Substitutions in a minibinder against alanyl-tRNA synthetase

The target was alanyl-tRNA synthetase, the enzyme that attaches alanine to its tRNA, or possibly a single domain of it. Its site spanned several strands and loops, where nonpolar side chains lay among charged ones.

Target sequence: MTVFEAEVIDIRERSRNGRHQRWQMLLDRTAFSPIATSGTLEAVSPSGARLQVPVLGIVVEGEEIWHLVDKPLAAGTPVTGSVNDSDAIAG

Starting binder, 66 residues: SFEEVFAAMTPEEKSDYKTLAGLALVLIREAARGGMTERIRRNIEIYVDFLLNLIEAVRERRRAAQ

Folding the sequences together gives this model.
Amino acid sequence: MTVFEAEVIDIRERSRNGRHQRWQMLLDRTAFSPIATSGTLEAVSPSGARLQVPVLGIVVEGEEIWHLVDKPLAAGTPVTGSVNDSDAIAG
Amino acid sequence: SFEEVFAAMTPEEKSDYKTLAGLALVLIREAARGGMTERIRRNIEIYVDFLLNLIEAVRERRRAAQ
């Protein structure tokens, strides 16, 4: 598991199918990559409330890595990312 | 009523609702102090859309269980 600090710099809506809203978030830095595409972003509100936002995948556009999520966070929101080590093929 | 919907939420749904509503309220207070920008409006709309869909999903789940 890799942990990193980042800030959300943009969010875009990429699909809606009934109640299933999907967004993509761009971060100012990320440890997610094409070989490590799942994990969690945690946001803490100014009042101290915490939100866990699962990362369901990524989309690479040039040098940008967009994070597929189903819970939104506004641009300017600080996050702590945790990347799963689910791609450890060699044991 | 909203009280019945909130009581029917899972613990995760309640936590999500409280946190995202709180973040939306921060943006609303920011707008009240310094004016509504297009960024603030767009971000508030994203949070409101999510919260309304969450509420409706819970309502539909309650109806299907009855």

The binder's second helix lay along target S45, P46, A49 and L51 and formed salt bridges with K71. Its third helix covered target I11, W23 and the loop from P72 to A74. All structures and binding changes here were computed predictions, not measurements.

The first mutant carried L20F/Y47V and was predicted to bind far more loosely than the starting design. Binder L20 had rested on target L51, while binder Y47 had covered target P72, L73 and A74 and hydrogen-bonded to the A74 backbone. Valine lacks that reach and the hydroxyl, but no reliable complex emerged, and neither substitution could be singled out.

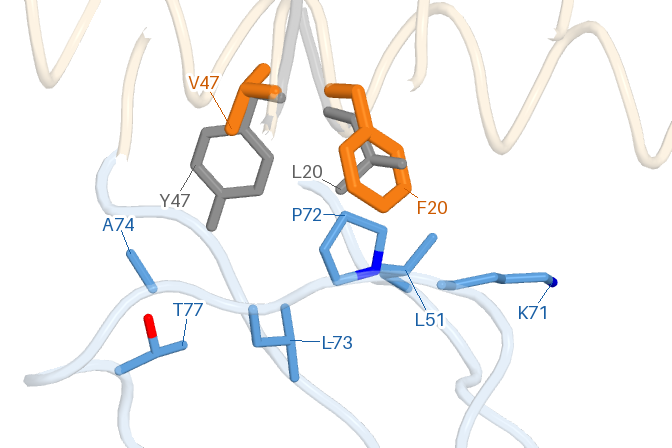
L20F/Y47V laid onto the earlier pose near target L51 and P72 to A74, with old side chains gray, new ones orange and target residues blue. These views use one predicted model apiece and draw its polar contacts as dashes; only those that persist from model to model count as bonds in the text.

Judged against the starting design, D16E greatly diminished predicted binding. Binder D16 had touched target L51 and formed a salt bridge with K71. Glutamate keeps the charge but adds a carbon, so length probably mattered, although the mutant's placement was too uncertain to show how.

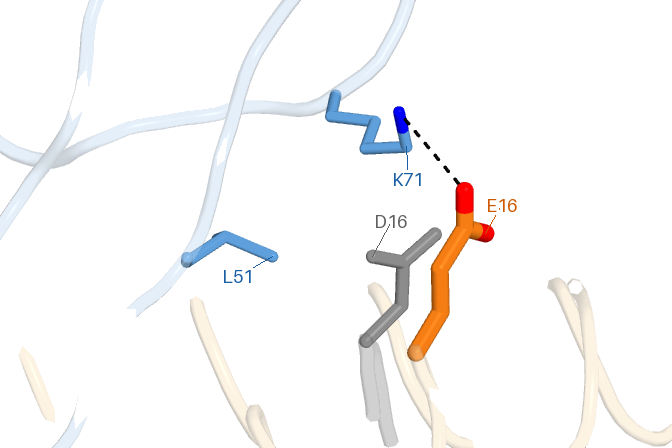
D16E beside target L51 and K71.

Applied to the starting design, L20N/I46F strongly disfavored modelled binding. The original side chain at binder position 20 had met target L51, and binder I46 had nestled among target I11, W23 and P72. No dependable pose remained. A polar amide may have suited the leucine poorly, or a rigid ring may have crowded the other patch.

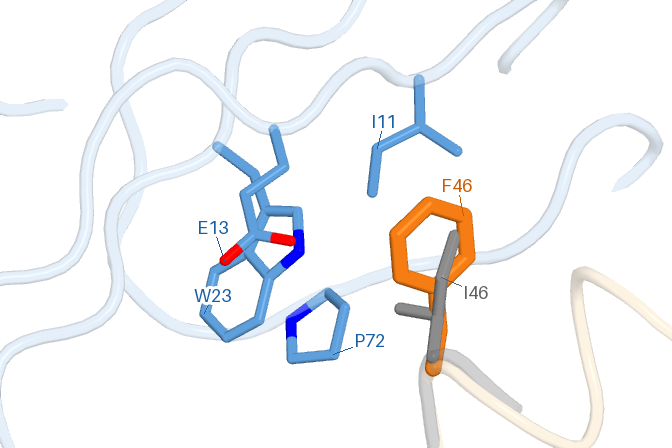
I46F laid onto the earlier pose near target I11, W23 and P72.

The predicted interaction of the D16E/T19N mutant lost much strength against the starting design. Binder T19 had contacted target A49 and L51 and hydrogen-bonded to the backbone of target R50. The new contacts could not be assigned, and since D16E alone had been very costly, little could be learned about asparagine.

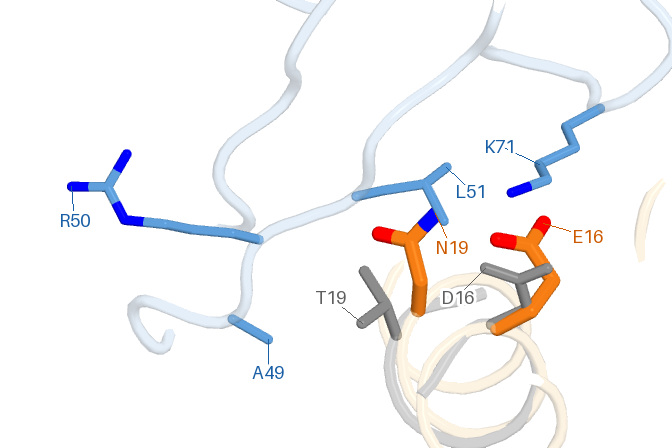
D16E/T19N laid onto the earlier pose near target A49, R50, L51 and K71.

Next came L23I/F50I, computed to be a far looser binder than the starting design. Binder L23 had touched target S45, and binder F50 had lain against target W23, K71 and P72. Aromatic rings fit well against tryptophan and proline, so losing one was a plausible cost, though the paired substitutions and an uncertain pose left the cause open.

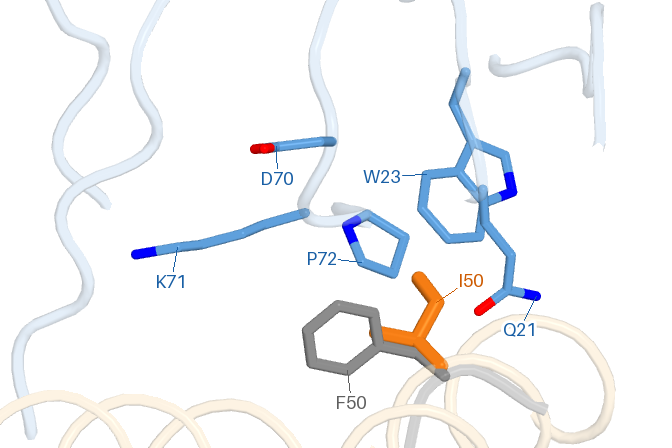
F50I laid onto the earlier pose near target W23, K71 and P72.

Compared with the starting design, N43L conferred much weaker predicted binding. Binder N43 had sat against target A74, and the mutant could not be placed reliably. Leucine would ordinarily suit an alanine neighbor, so that contact did not explain the loss.

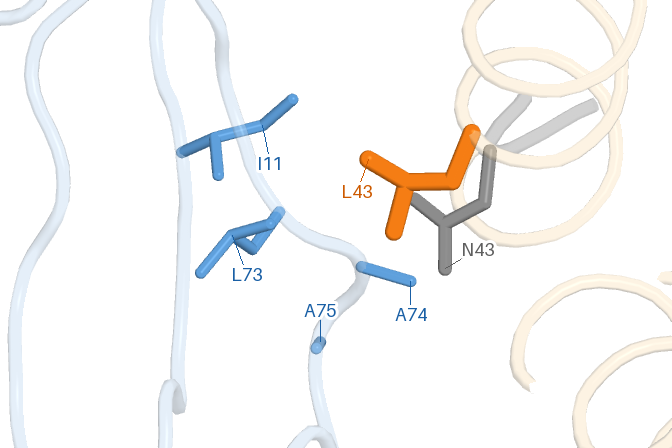
N43L near target I11, L73, A74 and A75.

Introduced into the starting design, T19Y/F50K heavily disfavored computed binding. It replaced a small residue beside target A49 and L51 with a bulky one, and exchanged the ring beside target K71 for a positive charge. Crowding or repulsion could have contributed, but there was no trustworthy structure to distinguish them.

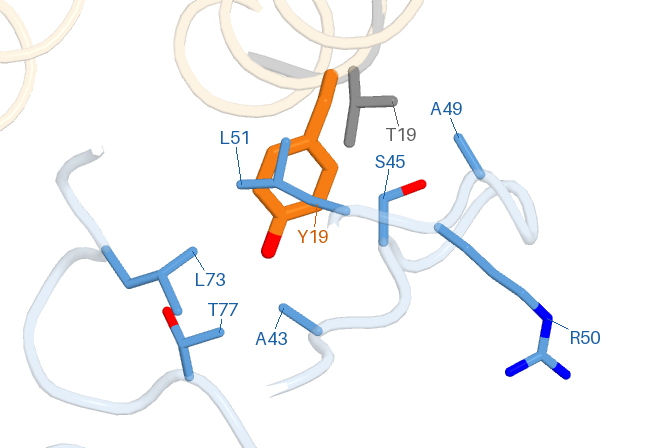
T19Y laid onto the earlier pose near target S45, A49, R50 and L51.

The modelled interaction of the L23Q/I46K mutant fell far below the starting design's in strength. Nonpolar side chains facing target S45 and the I11, W23 and P72 patch became polar, and no clear binding arrangement remained. Burying lysine's charge in that patch would probably be expensive, although glutamine may have shared the blame.

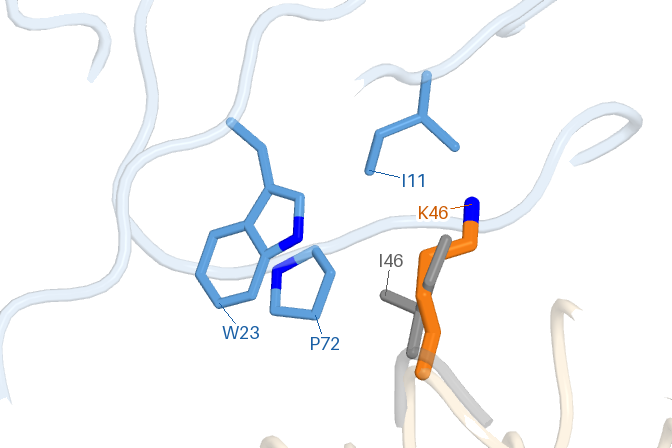
I46K laid onto the earlier pose near target I11, W23 and P72.

The next mutant, L20V, was predicted to bind far more tightly than the starting design. Valine contacted target L51 just as leucine had, so the contacts alone did not explain the gain. A compact nonpolar side chain may have let the helix settle better, consistent with the poor results of the pairs containing phenylalanine or asparagine here. L20V was carried forward.

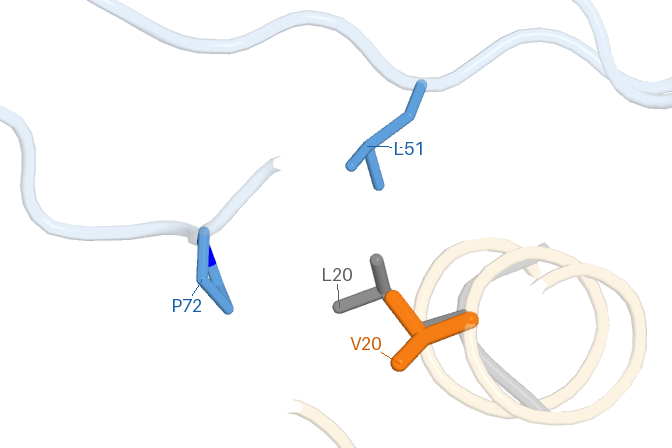
L20V beside target L51 and P72.

Judged against the best design so far, now containing V20, L27F/I46F sharply diminished predicted binding. Binder L27 had only grazed target A74, whereas binder I46 had been seated in the nonpolar patch, and the mutant had no reliable pose. Both pairs containing I46F had fared badly, suggesting a poor fit for the ring without isolating it.

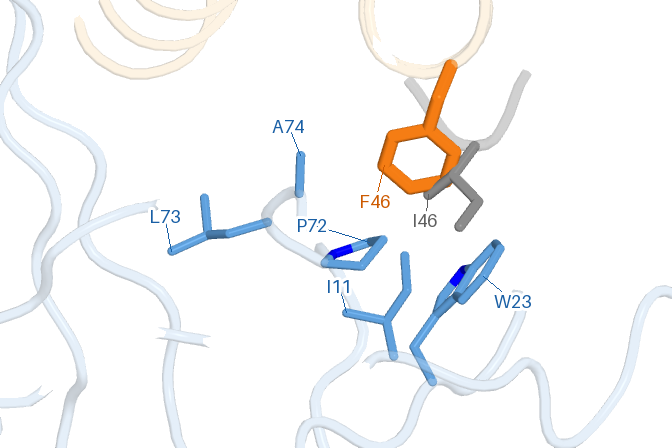
I46F among target I11, W23, P72, L73 and A74.

Applied to the best design so far, E3R/L23F favored modelled binding. Binder L23 had rested only on target S45, but phenylalanine reached target A43, V44, S45, L51 and L73, although binder I46 lost its contact with target W23. Binder position 3, in the first helix, made no steady contact before or after. The ring's broader packing was therefore the likelier cause, though it was not tested alone. Both substitutions were kept.

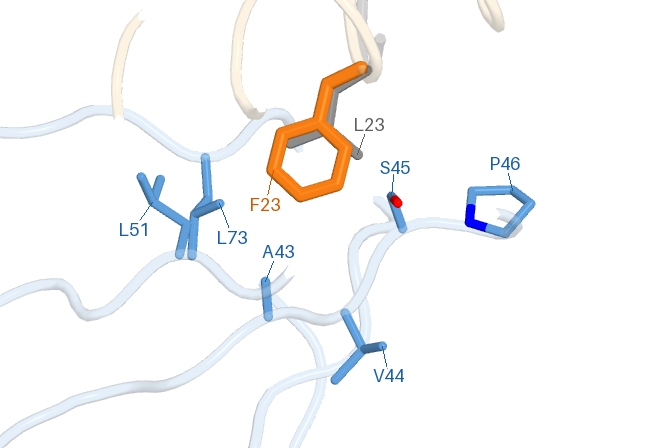
L23F among target A43, V44, S45, L51 and L73.

The predicted interaction of the F23V/E60D mutant lost a great deal of strength against the best design so far. Valine gave up the ring's broad coverage and merely brushed target S45 and P46. Binder E60 had both lain against target R19 and formed a salt bridge with it, while aspartate kept only the bridge. Either shortening could have contributed.

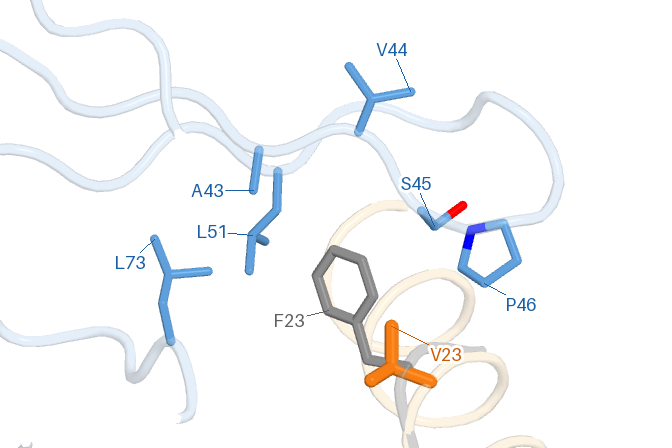
F23V near target A43 to P46, L51 and L73.

With D16E/E56Q, the resulting binder was expected to be looser than the best design so far. Binder E16 retained the contacts with target L51 and K71, including the salt bridge, but binder E12 lost its own bridge to that lysine. Binder position 56 lost a faint contact with target R19, and binder N53 lost hydrogen bonds to target Q21 and the R19 backbone. The longer acid may have disturbed the sharing of K71, in keeping with its earlier results.

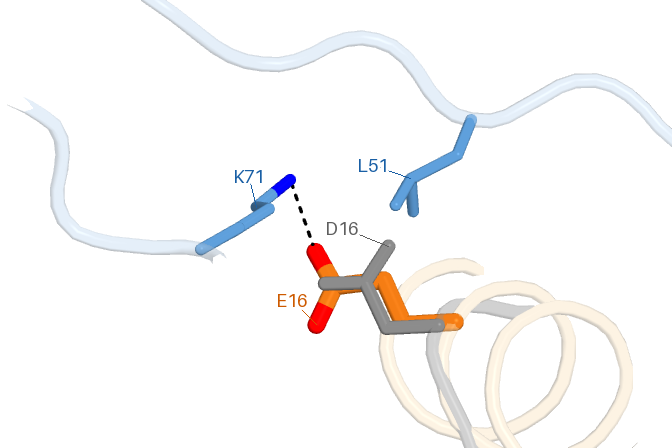
D16E with target L51 and K71.

Set against the best design so far, Y47I conferred far weaker computed binding. Isoleucine still covered target P72, L73 and A74 and added I11, but the hydrogen bond to the A74 backbone disappeared. Binder V20 and F23 both lost target L51, with the ring trading target A43 for P46 and T77. Binder N43 gained a hydrogen bond to the backbone of target A75, evidently too little compensation. Tyrosine may thus have helped position both helices.

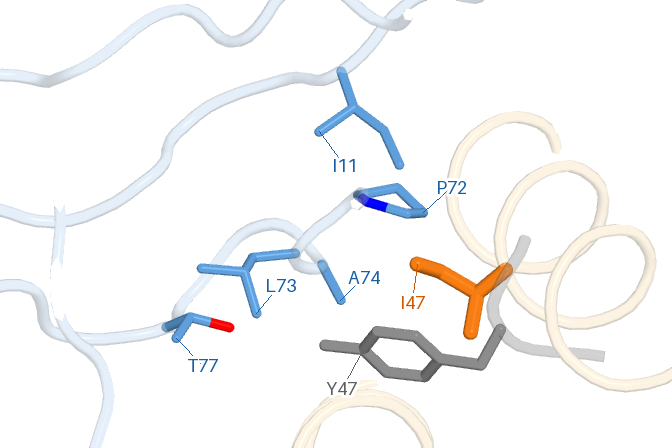
Y47I near target I11, P72, L73 and A74.

Made in the best design so far, D16N disfavored predicted binding. Asparagine preserved the packing against target L51 and K71 but could not form the salt bridge, and a new hydrogen bond from binder D49 to target Q21 did not make up the difference. Because the two side chains are similar in size, the result pointed to the value of the charge.

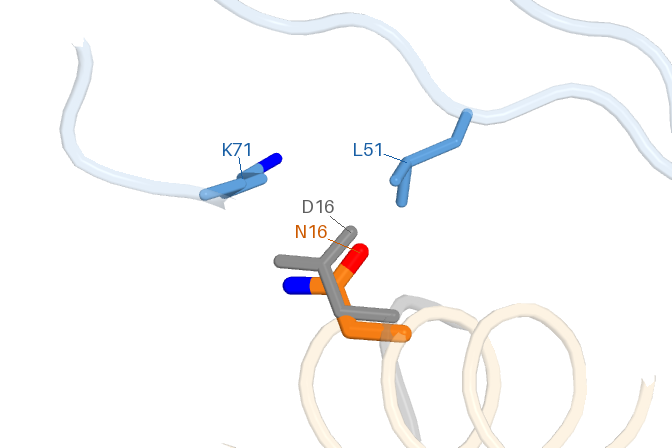
D16N beside target L51 and K71.

The modelled interaction of the K18L/A57I mutant gained strength over the best design so far. Binder A57 had scarcely reached target R19, whereas isoleucine packed against it, plausibly because arginine's long side chain offers nonpolar surface. Binder position 18 had no steady target contact in either form, though an indirect contribution could not be excluded. Both substitutions were carried forward.

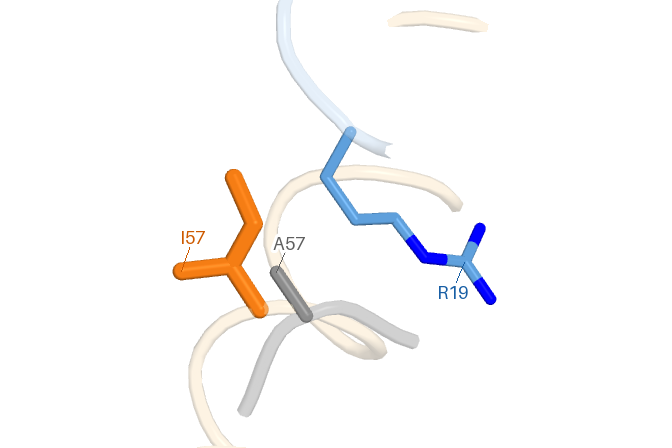
A57I beside target R19.

The F50Y/N53Y mutant was predicted to bind about as tightly as the best design so far. Binder Y50 kept the contacts with target W23, K71 and P72. Binder N53 had hydrogen-bonded to target R19 and Q21, whereas tyrosine lay against target H20, Q21 and W23 and bonded to the Q21 backbone. Elsewhere, binder N43 gained a hydrogen bond and binder D49 escaped the like charge of target E13, but binder F23 and Y47 lost some packing. Gains and losses may have cancelled, and the pair was not kept.

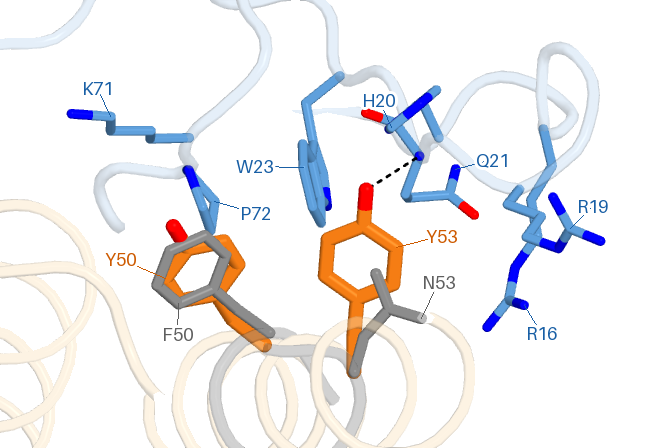
F50Y/N53Y near target R19, H20, Q21, W23, K71 and P72.

The best design overall carried E3R/K18L/L20V/L23F/A57I and was predicted to bind far better than the start.

Final sequence: SFREVFAAMTPEEKSDYLTVAGFALVLIREAARGGMTERIRRNIEIYVDFLLNLIEIVRERRRAAQ

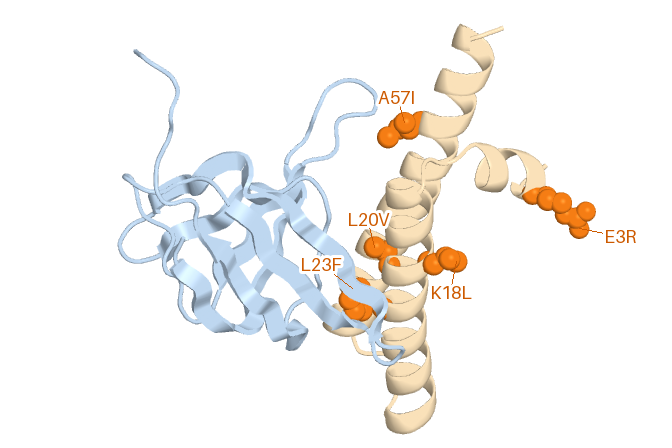
The final complex, with the target pale blue, the binder pale orange and side chains that differ from the start as orange spheres.

For this target, the predictions favored nonpolar side chains of well-matched size, supported by specific polar contacts. On the binder's second helix, that meant a compact valine at 20 against target L51, probably a broad phenylalanine at 23, and an aspartate at 16 sharing target K71 with binder E12. On the third, they favored tyrosine at 47 bonding to the backbone of target A74, and asparagine at 43. Paired substitutions gave less certain support for isoleucine at 46 and an aromatic ring at 50 over target W23 and P72, and for isoleucine at 57 against target R19. The predictions argued against lengthening or neutralizing binder D16, placing leucine at 43 or exchanging Y47 for a smaller aliphatic residue. More tentatively, they discouraged bulky or polar residues at 20, small ones at 23, a ring or charge at 46, and loss of the ring at 50.